User: The target is the YCII-related domain-containing protein from Nguyenibacter vanlangensis.

Target sequence: MMITFIVKYIYNVTRSAREQVMASHRENLEQQAQSGALICAARVEGEEAGVLIYKAENREKLENILQKEPYKKNGFIEKTEISVLNPTIGFL

Starting minibinder: DVDDDAPPDALPDVRLRLYLRKDADGNVSLTGFEIQPADREPLPPPRPVAPGVEPENLIGFLTRRAYRRLAARFRELAAEAN

Computed backbone of the complex, before any changes:
């Protein structure tokens, strides 16, 4: 049974600094989208933050997926907020 | 059949506004959304919202499957309004 999660990253560096890793970041997101786990990825306008929407079996499986994020590996993520997104629209 | 989950077939970047409500248990509900291509004008100002609803303004992508699900919901809302 799949759960929909909304994930918010708070970055500790600007988008300009993240650009050197951005190709790896996008490649990771594309793989996750191809596997069916990732359904939305976006940056937050006016903040150094990102919002992603995932489908995963449970929180532990989601955290394993998030461990592969190149921004995390490079130390750019100050905080990760994970919430369950209740189904209300066709996202779910 | 075109695979909705293929990354090269993801939609071009979009401007997306999600209207999110966090409940007492910390769960988040999507109560509405607005979407347009990112190469267009910014989204209009957010519509008035009920207390507890926060708009989140985003630039990014959706998988084709996610977009189709949003589009289907939009058609349902339009039909209900008529």
């Amino acid at each position: 049974m799949m759960i929909t999660f909304i994930v918010k990253y708070i970055y500790n560096v600007t988008r300009s600094a993240r650009e050197q890793v951005m190709a790896s970041h996008r490649e990771n997101l594309e793989q996750q989208a191809q596997s069916g786990a990732l359904i939305c990825a976006a940056r937050v306008e006016g903040e150094e933050a990102g919002v992603l929407i995932y489908k995963a079996e449970n929180r532990e499986k989601l955290e394993n997926i998030l461990q592969k994020e190149p921004y995390k590996k490079n130390g750019f993520i100050e905080k990760t907020e994970i919430s369950v997104l209740n189904p209300t629209i066709g996202f779910l | 059949d075109v695979d909705d989950d293929a990354p090269p077939d993801a939609l071009p970047d979009v401007r997306l506004r999600l209207y999110l409500r966090k409940d007492a248990d910390g769960n988040v509900s999507l109560t509405g959304f607005e979407i347009q291509p990112a190469d267009r004008e910014p989204l209009p100002p957010p519509r008035p919202v009920a207390p507890g609803v926060e708009p989140e303004n985003l630039i990014g992508f959706l998988t084709r499957r996610a977009y189709r699900r949003l589009a289907a919901r939009f058609r349902e809302l339009a039909a209900e309004a008529n």

Reply: All structures and binding changes described here are computed predictions, not experimental observations.

User: What does V28I+L62P+R69A do to the binder?

Reply: This mutant ranks worse than the start. I28 keeps valine's contacts, but P62 loses the packing against target C40, and A69 no longer reaches target F91. The binder shifts, and its F61 stops packing against target A41. The lost contacts probably matter, though no mutation is isolated.

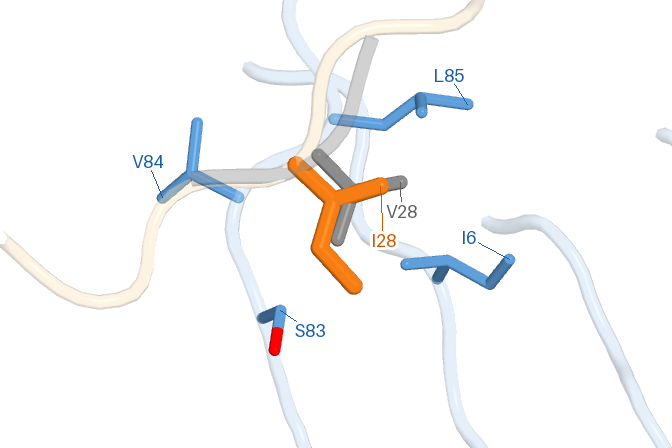
V28I beside target I6, S83, V84 and L85, with the old side chain gray, the new one orange and target residues blue. Here and below, any dashes link polar atoms that lie close in one sampled model; the text follows the consensus of the predictions, so the two can differ.

User: What about G32D+I59N+F61Y?

Reply: It ranks far worse than the start. Binder position 32 has no stable contact either way. N59 keeps the backbone hydrogen bond to target R43 but loses isoleucine's packing against R43 and E45, while Y61 still meets target A41. These modest changes hardly explain so large a drop.

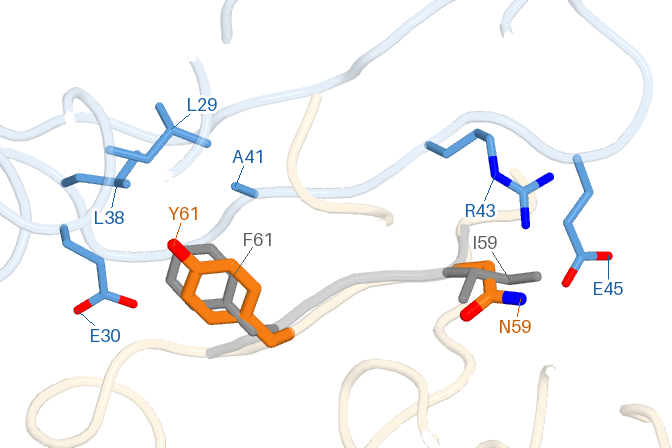
F61Y and I59N with target L29, E30, L38, A41, R43 and E45.

User: How does D13N+L62Y+L70Y fare?

Reply: The predicted effect is negative. N13 stays off the target, and Y62 touches target C40 as leucine does. Y70 retains packing with target F91, adds L92 and hydrogen-bonds to both backbones. The contacts do not explain the result, a reminder that extra interactions need not improve a design.

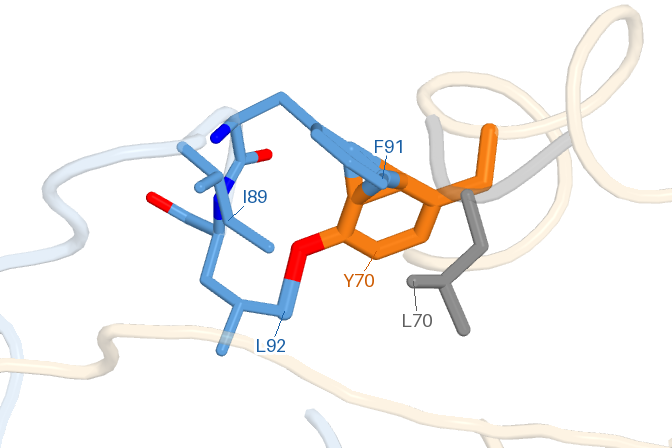
L70Y next to target I89, F91 and L92.

User: And I59N+F61Y, without G32D?

Reply: The pair ranks far worse than the start. No reliable binding arrangement emerges, so the fate of the contacts with target A41, R43 and E45 is unclear. Evidently a large drop does not require G32D.

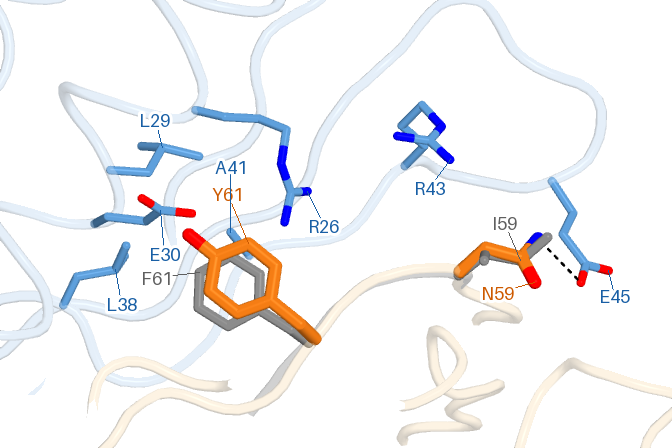
F61Y and I59N among target residues including L38, A41, R43 and E45.

User: What happens with L30Q+A66V?

Reply: It is predicted to be harmful. Q30 still touches target F91 but loses leucine's packing with I89 and the backbone hydrogen bond with T88. V66 keeps target I39 and adds F91. A polar amide at binder position 30 may suit this hydrophobic patch poorly, although valine could also contribute.

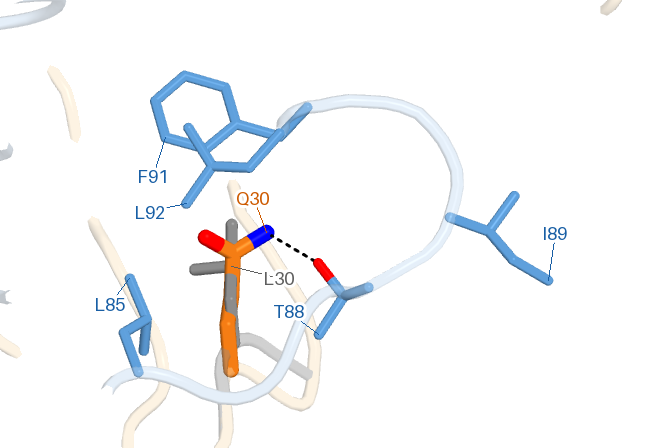
L30Q with target L85, T88, I89, F91 and L92.

User: What about D13L+I59S+L62I?

Reply: This mutant ranks better and becomes the running best. S59, on the binder's third strand, keeps the backbone bond and packing with target R43, while replacing packing against target E45 with a hydrogen bond. A hydroxyl plausibly suits that carboxylate better than a hydrocarbon does. L13 has no stable contact, and I62 only grazes target I39 and C40. Binder D1 also engages target R18, M22 and H25, so the gain may have several sources.

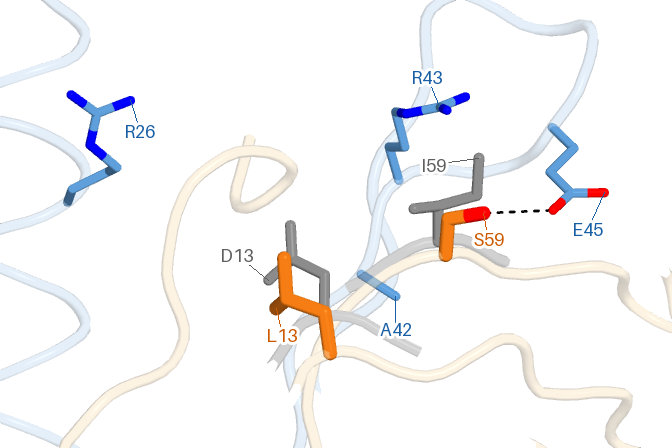
I59S and D13L with target R26, A42, R43 and E45.

User: From that design, what does L13D+F61Y do?

Reply: Its predicted effect is strongly negative. Binder position 13 remains out of contact. In the running best, F61 nestles against target A33, L38 and A41, whereas Y61 keeps only the backbone bond to A41. The binder shifts and its D1 contacts disappear. Tyrosine's hydroxyl may be hard to accommodate in this nonpolar site.

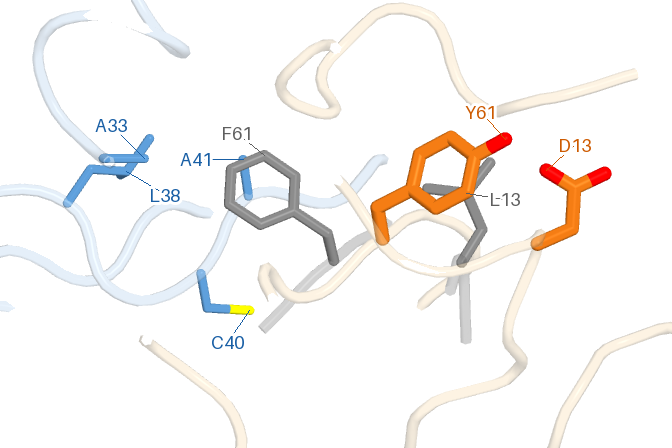
F61Y and L13D with target A33, L38, C40 and A41.

User: And V28I+L30I?

Reply: The pair is predicted to be helpful, and both mutations join the running best. On the second strand, I28 preserves the packing with target I6, S83 and L85 and the backbone bonds to V84 and N86. I30 sits against target L85 and I89, which leucine only brushes in the preceding design, and binder D23 gains a hydrogen bond to target N86. Beta-branched isoleucine favors strands and may fit this surface more closely.

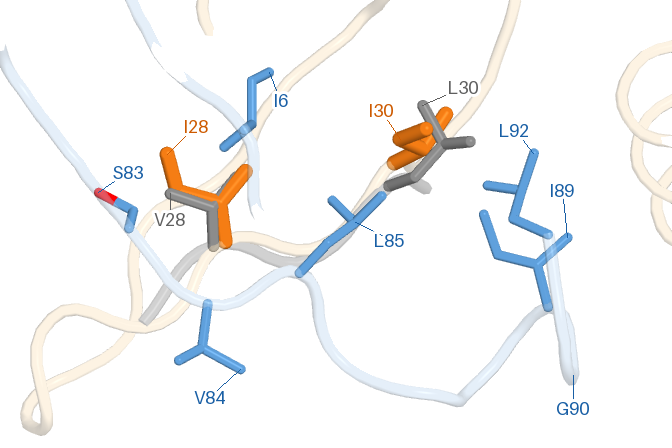
V28I and L30I with target residues including I6, S83, L85 and I89.

User: How does V49T+S59N compare?

Reply: It ranks about the same and is not carried forward. Binder loop position 49 has no lasting contact either way. N59 keeps serine's interactions with target R43 and E45 and adds packing against E45, suggesting that another small hydrogen-bond donor can serve here.

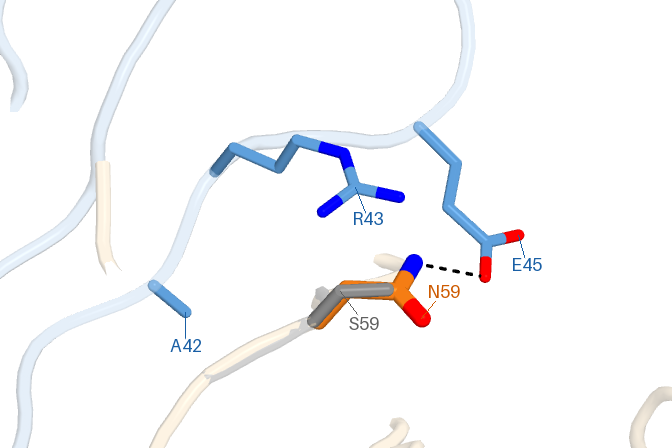
S59N beside target A42, R43 and E45.

User: What comes of E56D+R69I+L70I?

Reply: It ranks far worse than the running best. Binder E56 forms a salt bridge with target K8 and lies against V44 and V51, but the shorter D56 scarcely reaches K8 or V44. In the helix, I69 and I70 lose the hydrogen bond to target F91's backbone and the packing with I89 and L92. Lost reach at either site could be responsible.

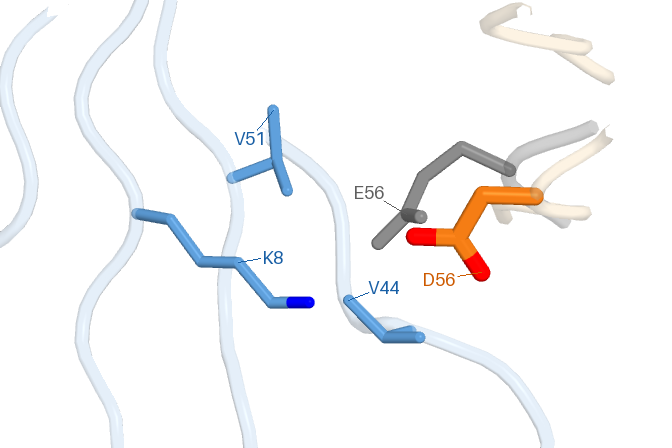
E56D with target K8, V44 and V51.

User: What about I30L+S59I+I62L?

Reply: Restoring these starting residues is predicted to be harmful. L30 trades packing with target L85 and I89 for a backbone hydrogen bond with T88. I59 touches target E45 without serine's hydrogen bond, and L62 still meets target C40. Binder D1 also disengages. This supports the replaced residues as a group, without separating them.

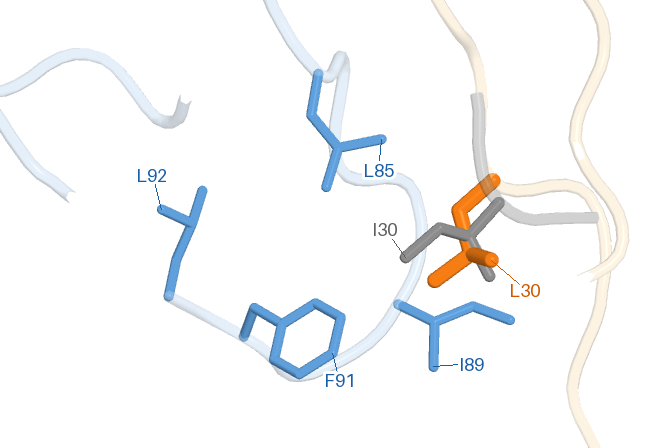
I30L near target L85, I89, F91 and L92.

User: And I28V+F61Y?

Reply: The predicted effect is strongly negative. V28 makes the same contacts as isoleucine, while Y61 again loses the packing with target A33, L38 and A41, and binder D1 lets go. Every mutant containing F61Y so far ranks far worse, making it the likely cause, although it never appears alone.

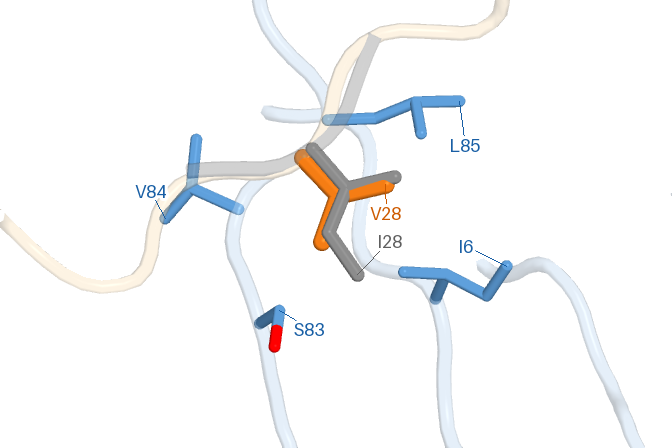
I28V with target I6, S83, V84 and L85.

User: How does I28E+S59Y+I62L do?

Reply: It ranks worse. E28 keeps its backbone bonds and adds a hydrogen bond to target S83, but loses contact with L85. Y59 rests against target E45 in place of hydrogen-bonding to it, and L62 retains target C40. A charge beside hydrophobic residues and the missing serine bond are both plausible costs.

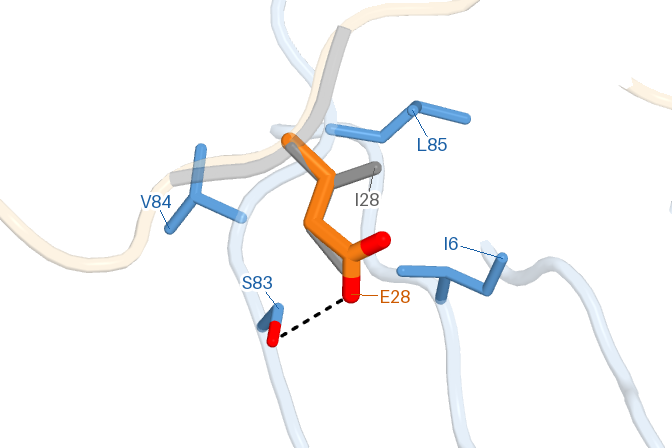
I28E alongside target I6, S83, V84 and L85.

User: What is the effect of I28P+S29V+P42A?

Reply: This mutant is predicted to be very harmful. P28 keeps its packing but loses the backbone bonds to target V84 and N86. V29 exchanges a hydrogen bond to target N86 for packing with I89, and binder position 42 stays out of contact. Proline has no backbone NH, so disrupted strand pairing may explain both the drop and an accompanying shift of the binder.

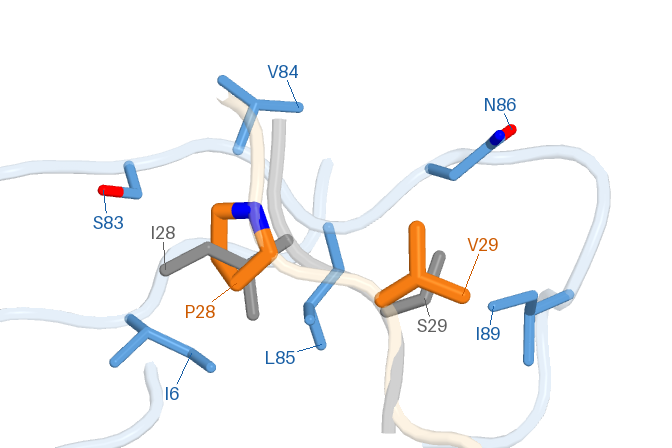
I28P and S29V with target I6, S83, V84, L85, N86 and I89.

User: What about D23N+A66Y?

Reply: It ranks worse. N23 loses aspartate's hydrogen bond to target N86. Y66 keeps alanine's contacts with target I39 and L92 and adds F91, while binder D1 loses its partners. The lost bonds or the extra bulk on the helix may outweigh the new packing.

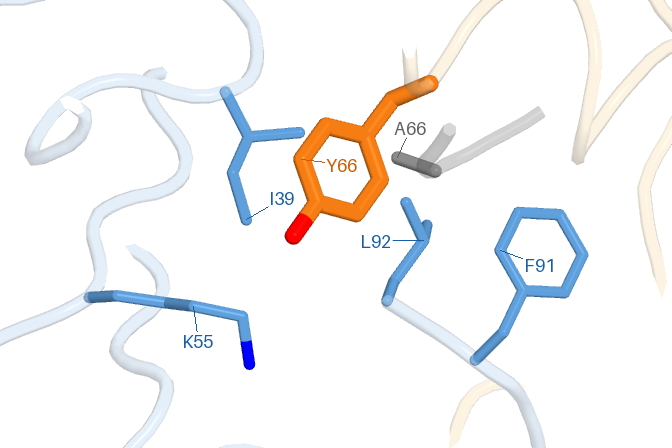
A66Y amid target I39, K55, F91 and L92.

User: And I28V+T63P?

Reply: A strongly negative effect is predicted. V28 preserves the local contacts. Binder T63 packs against target I39 and shares a backbone hydrogen bond with it, but P63 does neither, and the binder moves. Proline's missing NH and restricted backbone are the likely reasons.

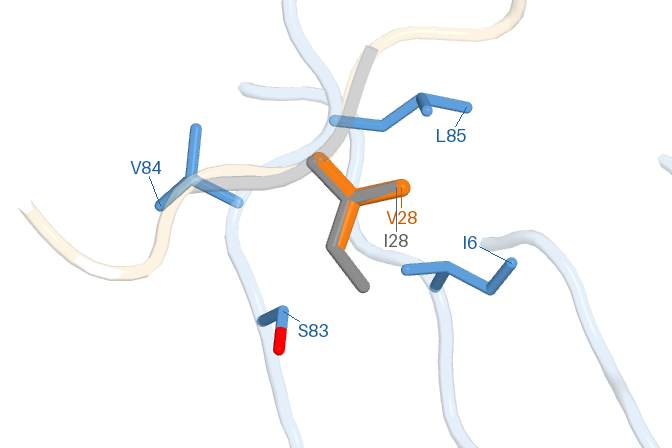
I28V beside target I6, S83, V84 and L85.

User: What does D1E+V2P+D4S do at the N-terminus?

Reply: It is predicted to be harmless but no improvement, so the running best stays. E1 keeps target R18 and H25, loses M22, and adds a salt bridge with R15 and packing with R43. P2 settles against target A41 and A42, where valine makes little contact, while S4 gives up the salt bridge with target R26. Gains and losses may cancel.

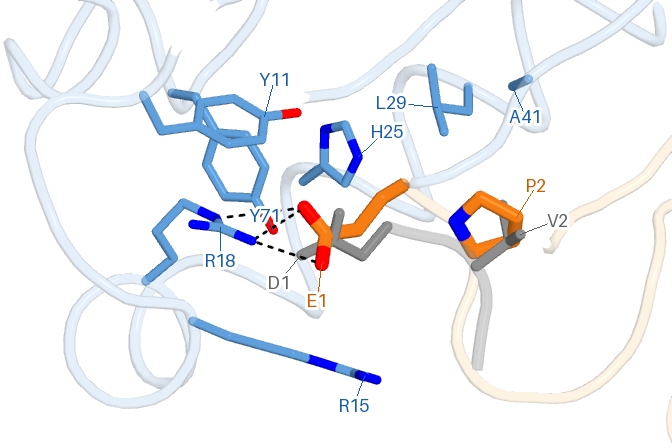
D1E and V2P with target residues including R15, R18, H25 and A41.

User: How about K22R+S59N?

Reply: The predicted effect is neutral, and neither mutation is kept. R22 hydrogen-bonds to target S83, which lysine only skims. N59 again preserves serine's bonds to target R43 and E45. The added bond brings no evident advantage.

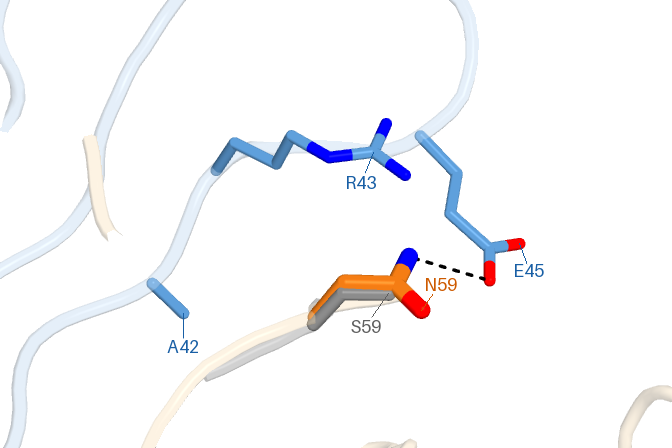
S59N with target A42, R43 and E45.

User: And S59N+T63P?

Reply: It ranks far worse. No dependable complex is predicted, so the contacts with target I39, R43 and E45 cannot be compared. Since S59N is tolerated in two other mutants, the likely cause is T63P, whose proline cannot donate a backbone hydrogen bond to target I39.

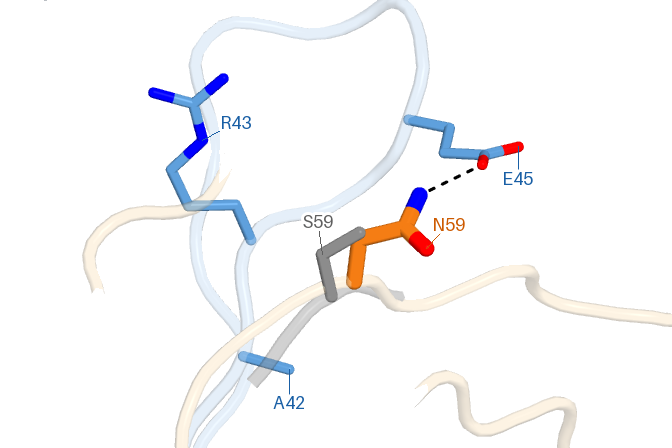
S59N near target A42, R43 and E45.

User: Which design is best overall?

Reply: The one carrying D13L+V28I+L30I+I59S+L62I, which ranks better than the start and has a confidently predicted interface.

Final sequence: DVDDDAPPDALPLVRLRLYLRKDADGNISITGFEIQPADREPLPPPRPVAPGVEPENLSGFITRRAYRRLAARFRELAAEAN

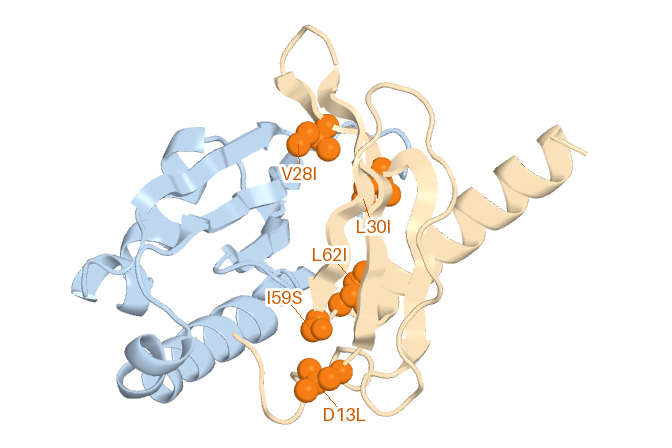
The whole final complex, with the target pale blue, the binder pale orange and side chains that differ from the start as orange spheres.

User: What does this target want from a binder?

Reply: The predictions favor backbone pairing along two stretches of the target. Binder position 28 pairs with target V84 and N86, while binder positions 57, 59, 61 and 63 pair with target E45, R43, A41 and I39.

Around that framework, they favor isoleucine at binder positions 28 and 30 against target I6, L85 and I89, and phenylalanine at 61 against target A33, L38 and A41. Serine or asparagine at binder position 59 suits target E45. The best design also has I62 against target C40, an E56 long enough to reach target K8, and a helix presenting A66, R69 and L70 to the target's hydrophobic C-terminal end.

They disfavor proline at binder positions 28 and 63 and tyrosine at 61. Polar residues at 28 or 30, proline at 62, tyrosine at 66 or 70, and shortening E56 or R69 also appear in mutants that rank worse, though these warnings are less certain because the accompanying mutations could share the blame.